# Edits to a nanobody against a VOC family protein

The target was a VOC family protein from Alphaproteobacteria: MLGVALLKVPVTDIDHAVAFYEEALGLAARFVAAEYGWAQLDGASVAIALYVPGRGGGDRSPGGSVDFHLSHDRLDELLSTVRRAAPDAAIHDNDDGSRSLEFTDPDGNSIKVMQRG

The starting binder was a nanobody (VHH): QVQLVESGGGLVQAGGSLTLSCVASGRDFSSLSMGWFRQAPGKEREFVAAIYRKSGITNYADSVKGRFTISRDDAKNTVYLQMNSLKPEETAVYYCAADVLYVVGRGTYTADYWGQGTQVTVSS

Backbone model:
């Protein structure tokens, strides 16, 4: 049975990004190899990795949209935590009837968290 | 409420070393991300170092990387800043801080709780 092993986000500084995702989303590092430009985060249903481009983990430049969305049951509760680190975070009512919480990480990556259910 | 008490400041020669300590009380220390900031006369307070509660990840201002080390002892509710190879421009009041986080859009670190500060003077 195939599964998704991990999802990746390009960043410029591993330690800085790990700290941000811990504070904003409660994701804690399982493994940090800053000298190799890589970290893996626990706390989501699938591992999320952070990588510095060009070091073997991927080649996308940081900034802009990320190719996956997260999900959460309680966006209103998550928003207050996210806004401490990313004050521009906001919940949007999308045209298709879905809700999402959207914010930007320190490298300009646009992170989207969809309301589950 | 979190109370923070710094100690270990003083006068030191350029090139010397100094260790700052900060004891925290009022909340479970293991739930706090801790840090140090400093303010030189006539300047804005600036971030020096942080250590995070879950991961233990540390972040440093570029100007102190490789010379300063932040650490914590959860059994003693204490955070430390080891400062080596001190320079005269590092003369400042050093503040312990709690619930330290980086704020996107502002481009800087903030904190919810602050100590009273301890003076560090580096003579040339």
């Amino acid at each position: 049975m195939l599964g998704v092993a991990l999802l990746k986000v390009p960043v410029t500084d591993i330690d800085h990004a790990v700290a941000f995702y811990e504070e904003a989303l409660g994701l804690a590092a399982r493994f940090v190899a800053a000298e190799y430009g890589w970290a893996q985060l626990d706390g989501a249903s699938v591992a999320i990795a952070l990588y510095v481009p060009g070091r073997g983990g991927g080649d996308r430049s940081p900034g802009g949209s990320v190719d996956f969305h997260l999900s959460h049951d309680r966006l209103d509760e998550l928003l207050s935590t996210v806004r401490r680190a990313a004050p521009d975070a906001a919940i949007h009512d999308n045209d298709d009837g879905s809700r999402s919480l959207e914010f930007t990480d320190p490298d300009g990556n646009s992170i989207k968290v969809m309301q589950r259910g | 409420q979190v109370q923070l008490v710094e100690s270990g400041g003083g006068l030191v020669q350029a090139g010397g070393s100094l260790t700052l300590s900060c004891v925290a009380s009022g909340r479970d220390f293991s739930s706090l991300s801790m840090g140090w900031f400093r303010q030189a006369p006539g300047k804005e307070r600036e971030f020096v170092a942080a250590i995070y509660r879950k991961s233990g990840i540390t972040n440093y201002a570029d100007s102190v990387k490789g010379r300063f080390t932040i650490s914590r002892d959860d059994a003693k509710n204490t955070v430390y800043l080891q400062m080596n190879s001190l320079k005269p421009e590092e003369t400042a009041v050093y503040y312990c801080a709690a619930d330290v986080l980086y704020v996107v859009g502002r481009g800087t670190y903030t904190a919810d709780y602050w100590g009273q500060g301890t003076q560090v003077t580096v003579s040339s």

The site comprised a helical stretch of the target from Asp15 to Glu23, the nearby Gly26, Ala28 and Ala29, and a patch formed by Arg84, Ala85, Pro87 and Thr104 to Pro106. The nanobody met it mainly through its CDR2 and CDR3 loops. Numbering runs sequentially along each chain and follows no antibody scheme.

All structures and outcomes here were computed, and none was measured. Each candidate was built on and compared with the baseline, the best design up to that point.

1. Making Lys54Arg + Tyr102Arg in the binder sent predicted binding sharply down. In CDR2, Lys54 had rested against target Glu22 and Ala28, its backbone hydrogen-bonded to Glu22. In CDR3, Tyr102 had lain against target His16 and Pro106. The candidate could not be placed reliably, so its contacts were unknown, and neither edit could be blamed alone.

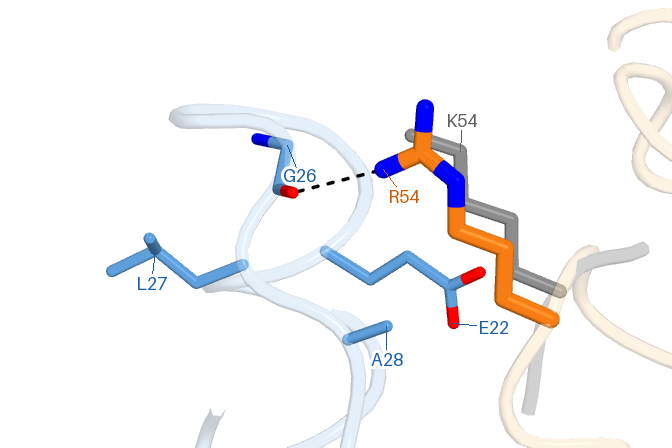
Lys54Arg is shown with the old side chain in gray, the new one in orange, and target Glu22, Gly26, Leu27 and Ala28 in blue. The close-ups each come from a single predicted structure, whose polar contacts are dashed; the text goes by what most predictions agree on, which may be fewer bonds.

2. Next came Tyr102Val, and the prediction was greatly reduced binding. No dependable pose emerged. A short, branched valine probably could not span target His16 and Pro106 as the broad tyrosine ring had.

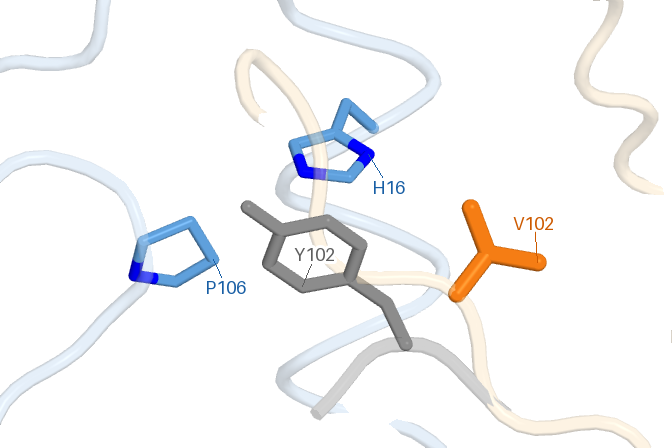
Tyr102Val is overlaid on the baseline pose beside target His16 and Pro106.

3. For predicted binding, Ser55Tyr was highly detrimental. Binder Ser55 had hydrogen-bonded to target Glu22 through both backbone and side chain. The new pose was uncertain, but tyrosine carries its hydroxyl much farther from the backbone and probably could not reproduce that close grip on the carboxylate.

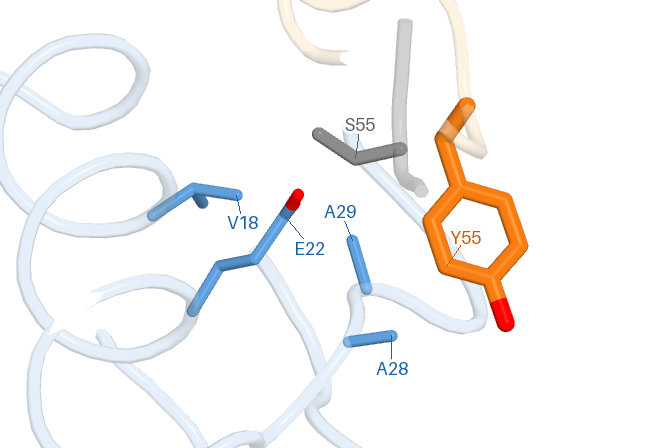
Ser55Tyr is overlaid on the baseline pose near target Val18, Glu22, Ala28 and Ala29.

4. Modelled engagement of the target by the Ser55Ala + Tyr109Phe candidate waned severely. Each edit removed a hydroxyl from a hydrogen-bonding residue: Ser55 had bonded to target Glu22, and Tyr109 in CDR3 to target His16. Either loss might explain why no reliable pose remained.

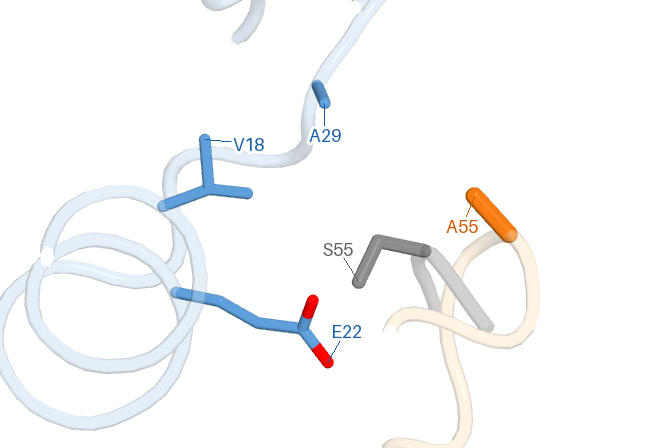
Ser55Ala is overlaid on the baseline pose near target Val18, Glu22 and Ala29.

5. With Ser55Gly in place, the binder was predicted to fall far below the baseline, and its placement was unclear. Glycine adds no bulk, so crowding could not be the cause. Loss of the serine's bond to target Glu22 fitted the tyrosine, alanine and glycine results alike, though glycine may also have loosened the loop.

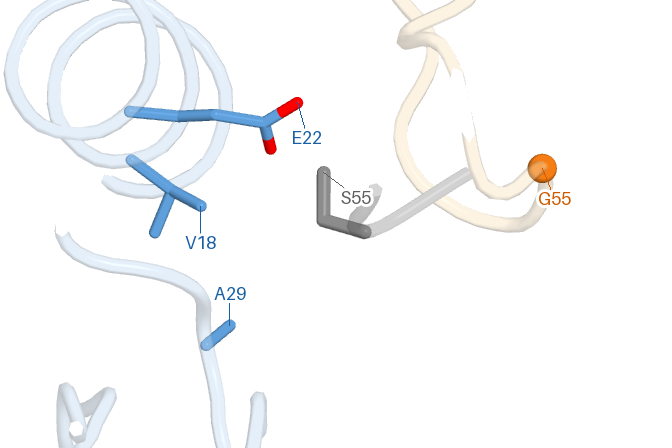
Ser55Gly appears on the baseline pose with target Val18, Glu22 and Ala29.

6. Making Leu101Val sent predicted binding sharply up. In CDR3, Leu101 had leaned on target Arg84 and Ala85; valine kept both and also touched target Glu23. Elsewhere, binder Lys54 gained a hydrogen bond to the backbone of target Gly26, and the backbone of binder Asp99 gained one to target Arg84. The shorter side chain may have let both loops settle closer. This candidate became the baseline.

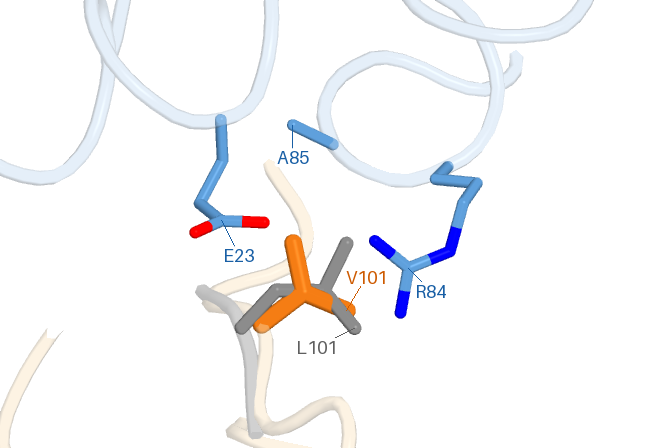
Leu101Val is shown among target Glu23, Arg84 and Ala85.

7. For Asp99Ser + Val100Gln, the prediction was much weaker binding. Binder Asp99 had supplied the backbone bond to target Arg84, while Val100 only grazed target Glu23. Those contacts did not explain the loss, since serine could make the same backbone bond, and the candidate gave no trustworthy pose to inspect.

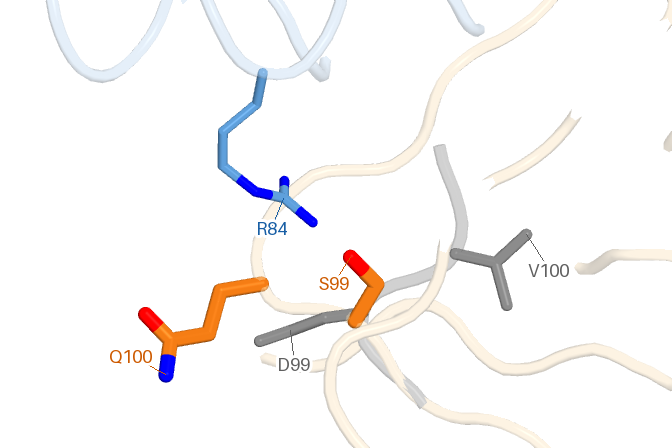
Asp99Ser + Val100Gln is overlaid on the baseline pose beside target Arg84.

8. For modelled binding, Tyr52Thr + Asp112Asn was very harmful. The ring of Tyr52 in CDR2 had covered target Ala19 and Glu23, and Asp112 in CDR3 had formed a salt bridge with target Arg84. Threonine offers less surface and asparagine lacks the charge, so either could have left the pose unresolved.

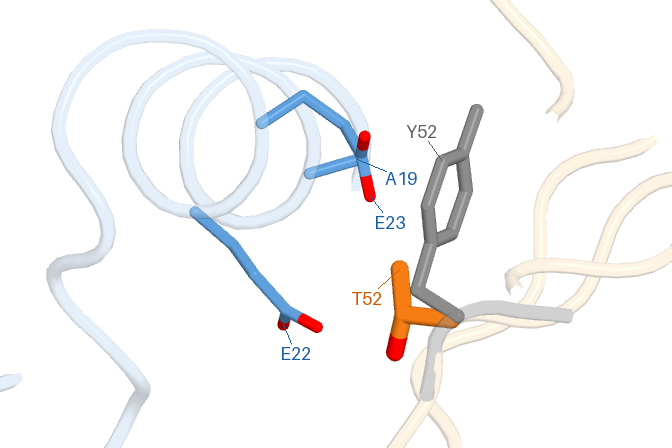
Tyr52Thr appears on the baseline pose with target Ala19, Glu22 and Glu23.

9. Predicted engagement by the Lys54Ser + Val101Phe candidate fell steeply, leaving no clear pose. Serine was probably too short to copy the lysine's contacts with target Gly26 and Ala28. Phenylalanine may have crowded target Glu23, Arg84 and Ala85, consistent with valine's advantage over leucine, but it was not tested alone.

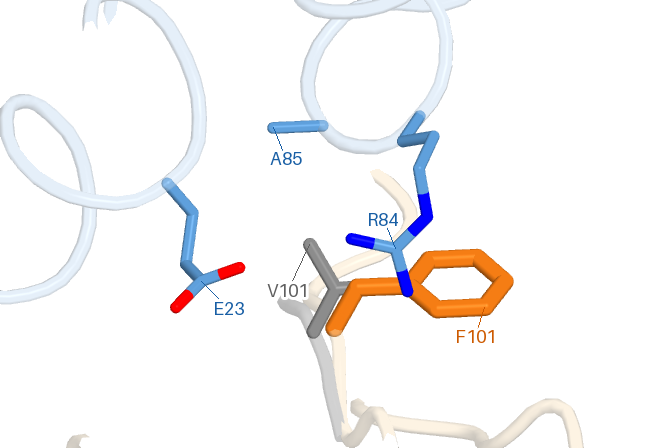
Val101Phe is overlaid on the baseline pose among target Glu23, Arg84 and Ala85.

10. With Tyr102Met in place, the binder badly underperformed the baseline in the prediction and could not be positioned with confidence. Methionine is longer than valine and also hydrophobic, yet neither could replace tyrosine. Target His16 and Pro106 therefore seemed to prefer a flat aromatic partner.

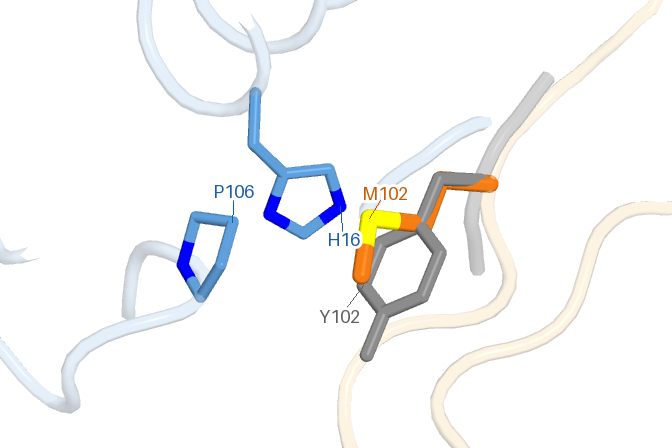
Tyr102Met appears on the baseline pose with target His16 and Pro106.

11. Making Val103Trp drove expected binding far down. In CDR3, Val103 had nestled against target Pro87. The large indole may not have fitted there, although no reliable structure was available to confirm a clash.

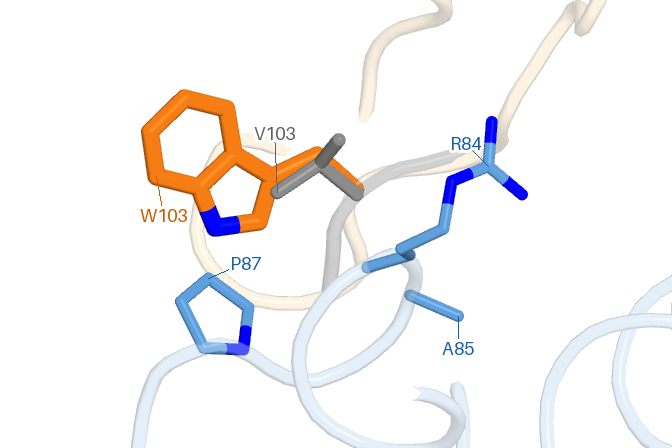
Val103Trp is overlaid on the baseline pose near target Arg84, Ala85 and Pro87.

12. Next came Ile57Tyr + Val103Ile, predicted to reduce binding greatly. In CDR2, Ile57 had touched target Asp15, Val18, Ala19 and Val32; tyrosine lost Ala19 but added a hydrogen bond to Asp15. Binder Ile103 still met target Pro87. Binder Asn59 and Tyr109 gained packing against target Asp15 and His16 respectively, and binder Lys65 gained a salt bridge to Asp15. These apparently richer contacts did not explain the outcome.

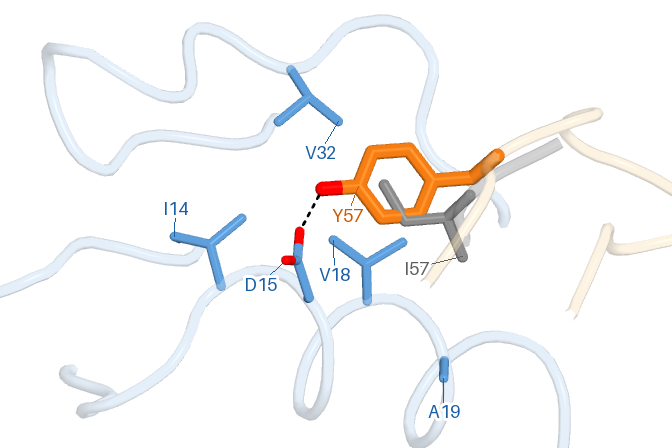
Ile57Tyr is shown with target Ile14, Asp15, Val18, Ala19 and Val32.

13. For computed binding, Ser55Asp + Val103Arg was strongly detrimental, and no convincing pose was found. Aspartate would put a negative charge beside target Glu22, the serine's former partner. Arginine would bring a long, charged chain to the small nonpolar contact with target Pro87. Either mismatch could have been responsible.

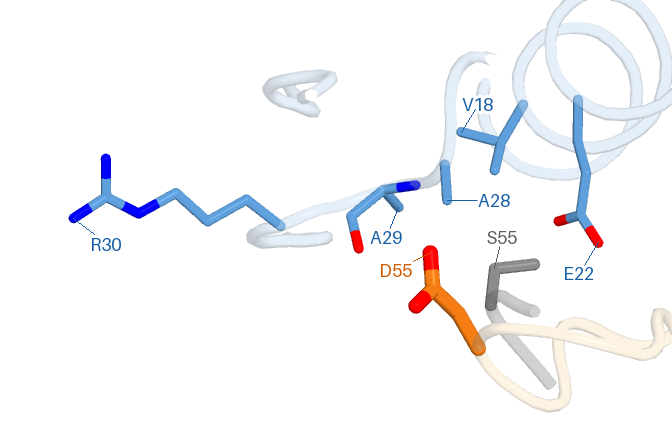
Ser55Asp appears on the baseline pose with target Val18, Glu22, Ala28, Ala29 and Arg30.

14. Modelled engagement by the Ile57Glu + Tyr102Glu candidate dropped sharply, and its placement was uncertain. Glu57 would face target Asp15 and the nonpolar Val18, Ala19 and Val32, likely a poor setting for an acid. Glu102 gave up the ring against target His16 and Pro106. The two effects could not be separated.

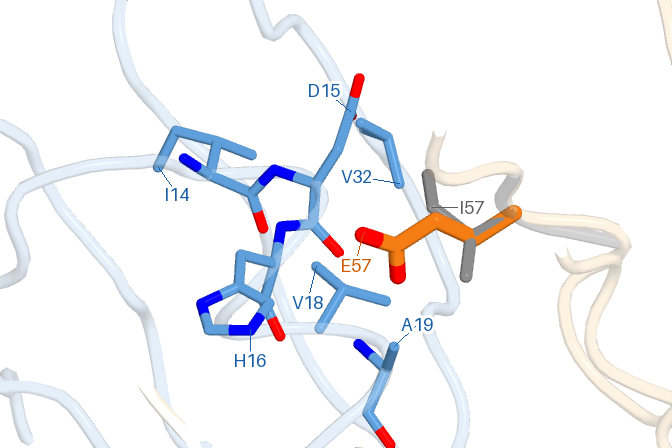
Ile57Glu is overlaid on the baseline pose near target Asp15, Val18, Ala19 and Val32.

15. With Tyr52His + Asp99Gln in place, the binder was predicted to trail the baseline by a wide margin, without a dependable pose. The smaller, more polar histidine may have covered target Ala19 and Glu23 less well. Glutamine might instead have disturbed CDR3 where its backbone bonded to target Arg84.

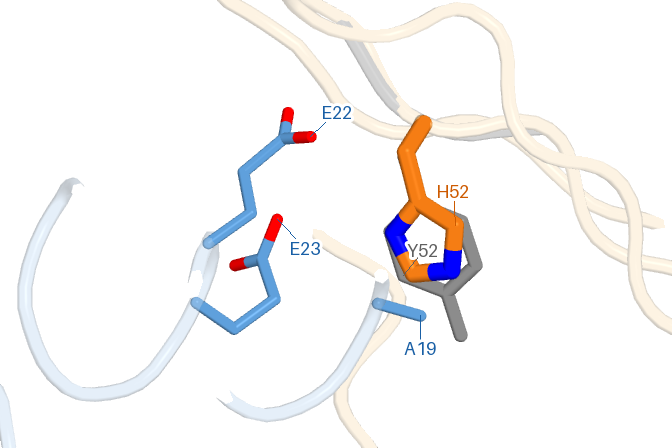
Tyr52His appears on the baseline pose with target Ala19, Glu22 and Glu23.

16. Making Lys54Leu + Ile57Val raised predicted binding. Leu54 lost the bond to target Gly26 but kept the backbone bond to target Glu22 and the packing against Glu22 and Ala28, suggesting that lysine's charge was dispensable. Val57 stayed against target Asp15, Val18 and Ala19 but no longer reached Val32. The contacts did not explain the gain, and neither edit could be credited alone. Both joined Leu101Val in the baseline.

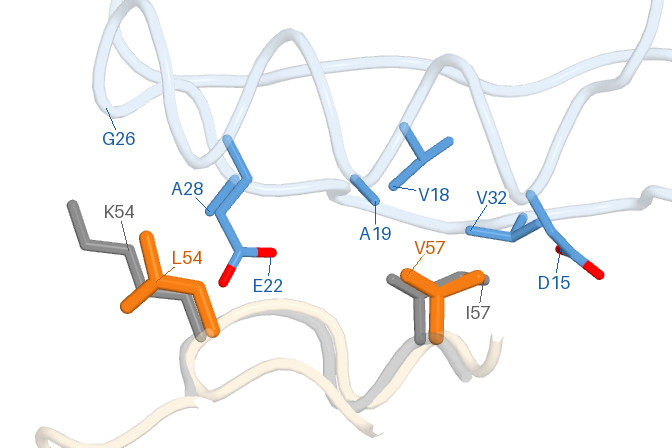
Lys54Leu + Ile57Val is shown with target Asp15, Val18, Ala19, Glu22, Gly26, Ala28 and Val32.

17. For Leu54Ser + Tyr102Arg, the prediction was far weaker binding, with no settled pose. Serine removed most of the side chain that had met target Glu22 and Ala28, and arginine replaced the ring beside target His16 and Pro106. Earlier single edits suggested that losing Tyr102 could have been enough.

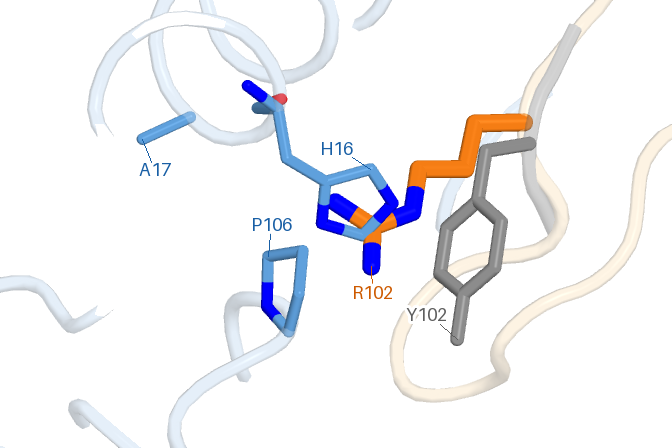
Tyr102Arg is overlaid on the baseline pose beside target His16, Ala17 and Pro106.

The best design carried Lys54Leu + Ile57Val + Leu101Val and was predicted to bind far better than the start, with a confidently modelled interface: QVQLVESGGGLVQAGGSLTLSCVASGRDFSSLSMGWFRQAPGKEREFVAAIYRLSGVTNYADSVKGRFTISRDDAKNTVYLQMNSLKPEETAVYYCAADVVYVVGRGTYTADYWGQGTQVTVSS

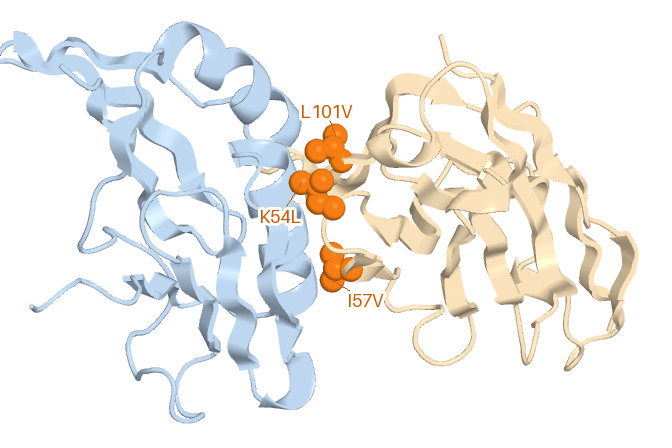
The whole final complex shows the target in pale blue and the binder in pale orange, with the side chains changed from the start as orange spheres.

Along the target's Asp15 to Glu23 stretch, the predictions favored a serine at binder position 55, holding target Glu22 through both hydroxyl and backbone. The backbones of binder Arg53 and Leu54 also bonded to Glu22, while binder Ser33 bonded to target Glu23 and binder Tyr52 covered target Ala19 and Glu23. Nonpolar leucine and valine at binder positions 54 and 57 were favored as a pair.

In CDR3, the predictions favored a compact valine at 101, tyrosine at 102 against target His16 and Pro106, and a small nonpolar residue at 103 against target Pro87. The best design also kept binder Asp112 paired with target Arg84. Binder Val104, never edited, lay against target Phe20, Asp105 and Pro106 and shared a backbone hydrogen bond with target Ala85.

The predictions argued most directly against replacing binder Ser55 or Tyr102, or placing a bulky ring at 103. Large or acidic residues at 57, a ring at 101, and changes at 52, 99, 100 or 112 also looked unfavorable, although that evidence came only from paired edits.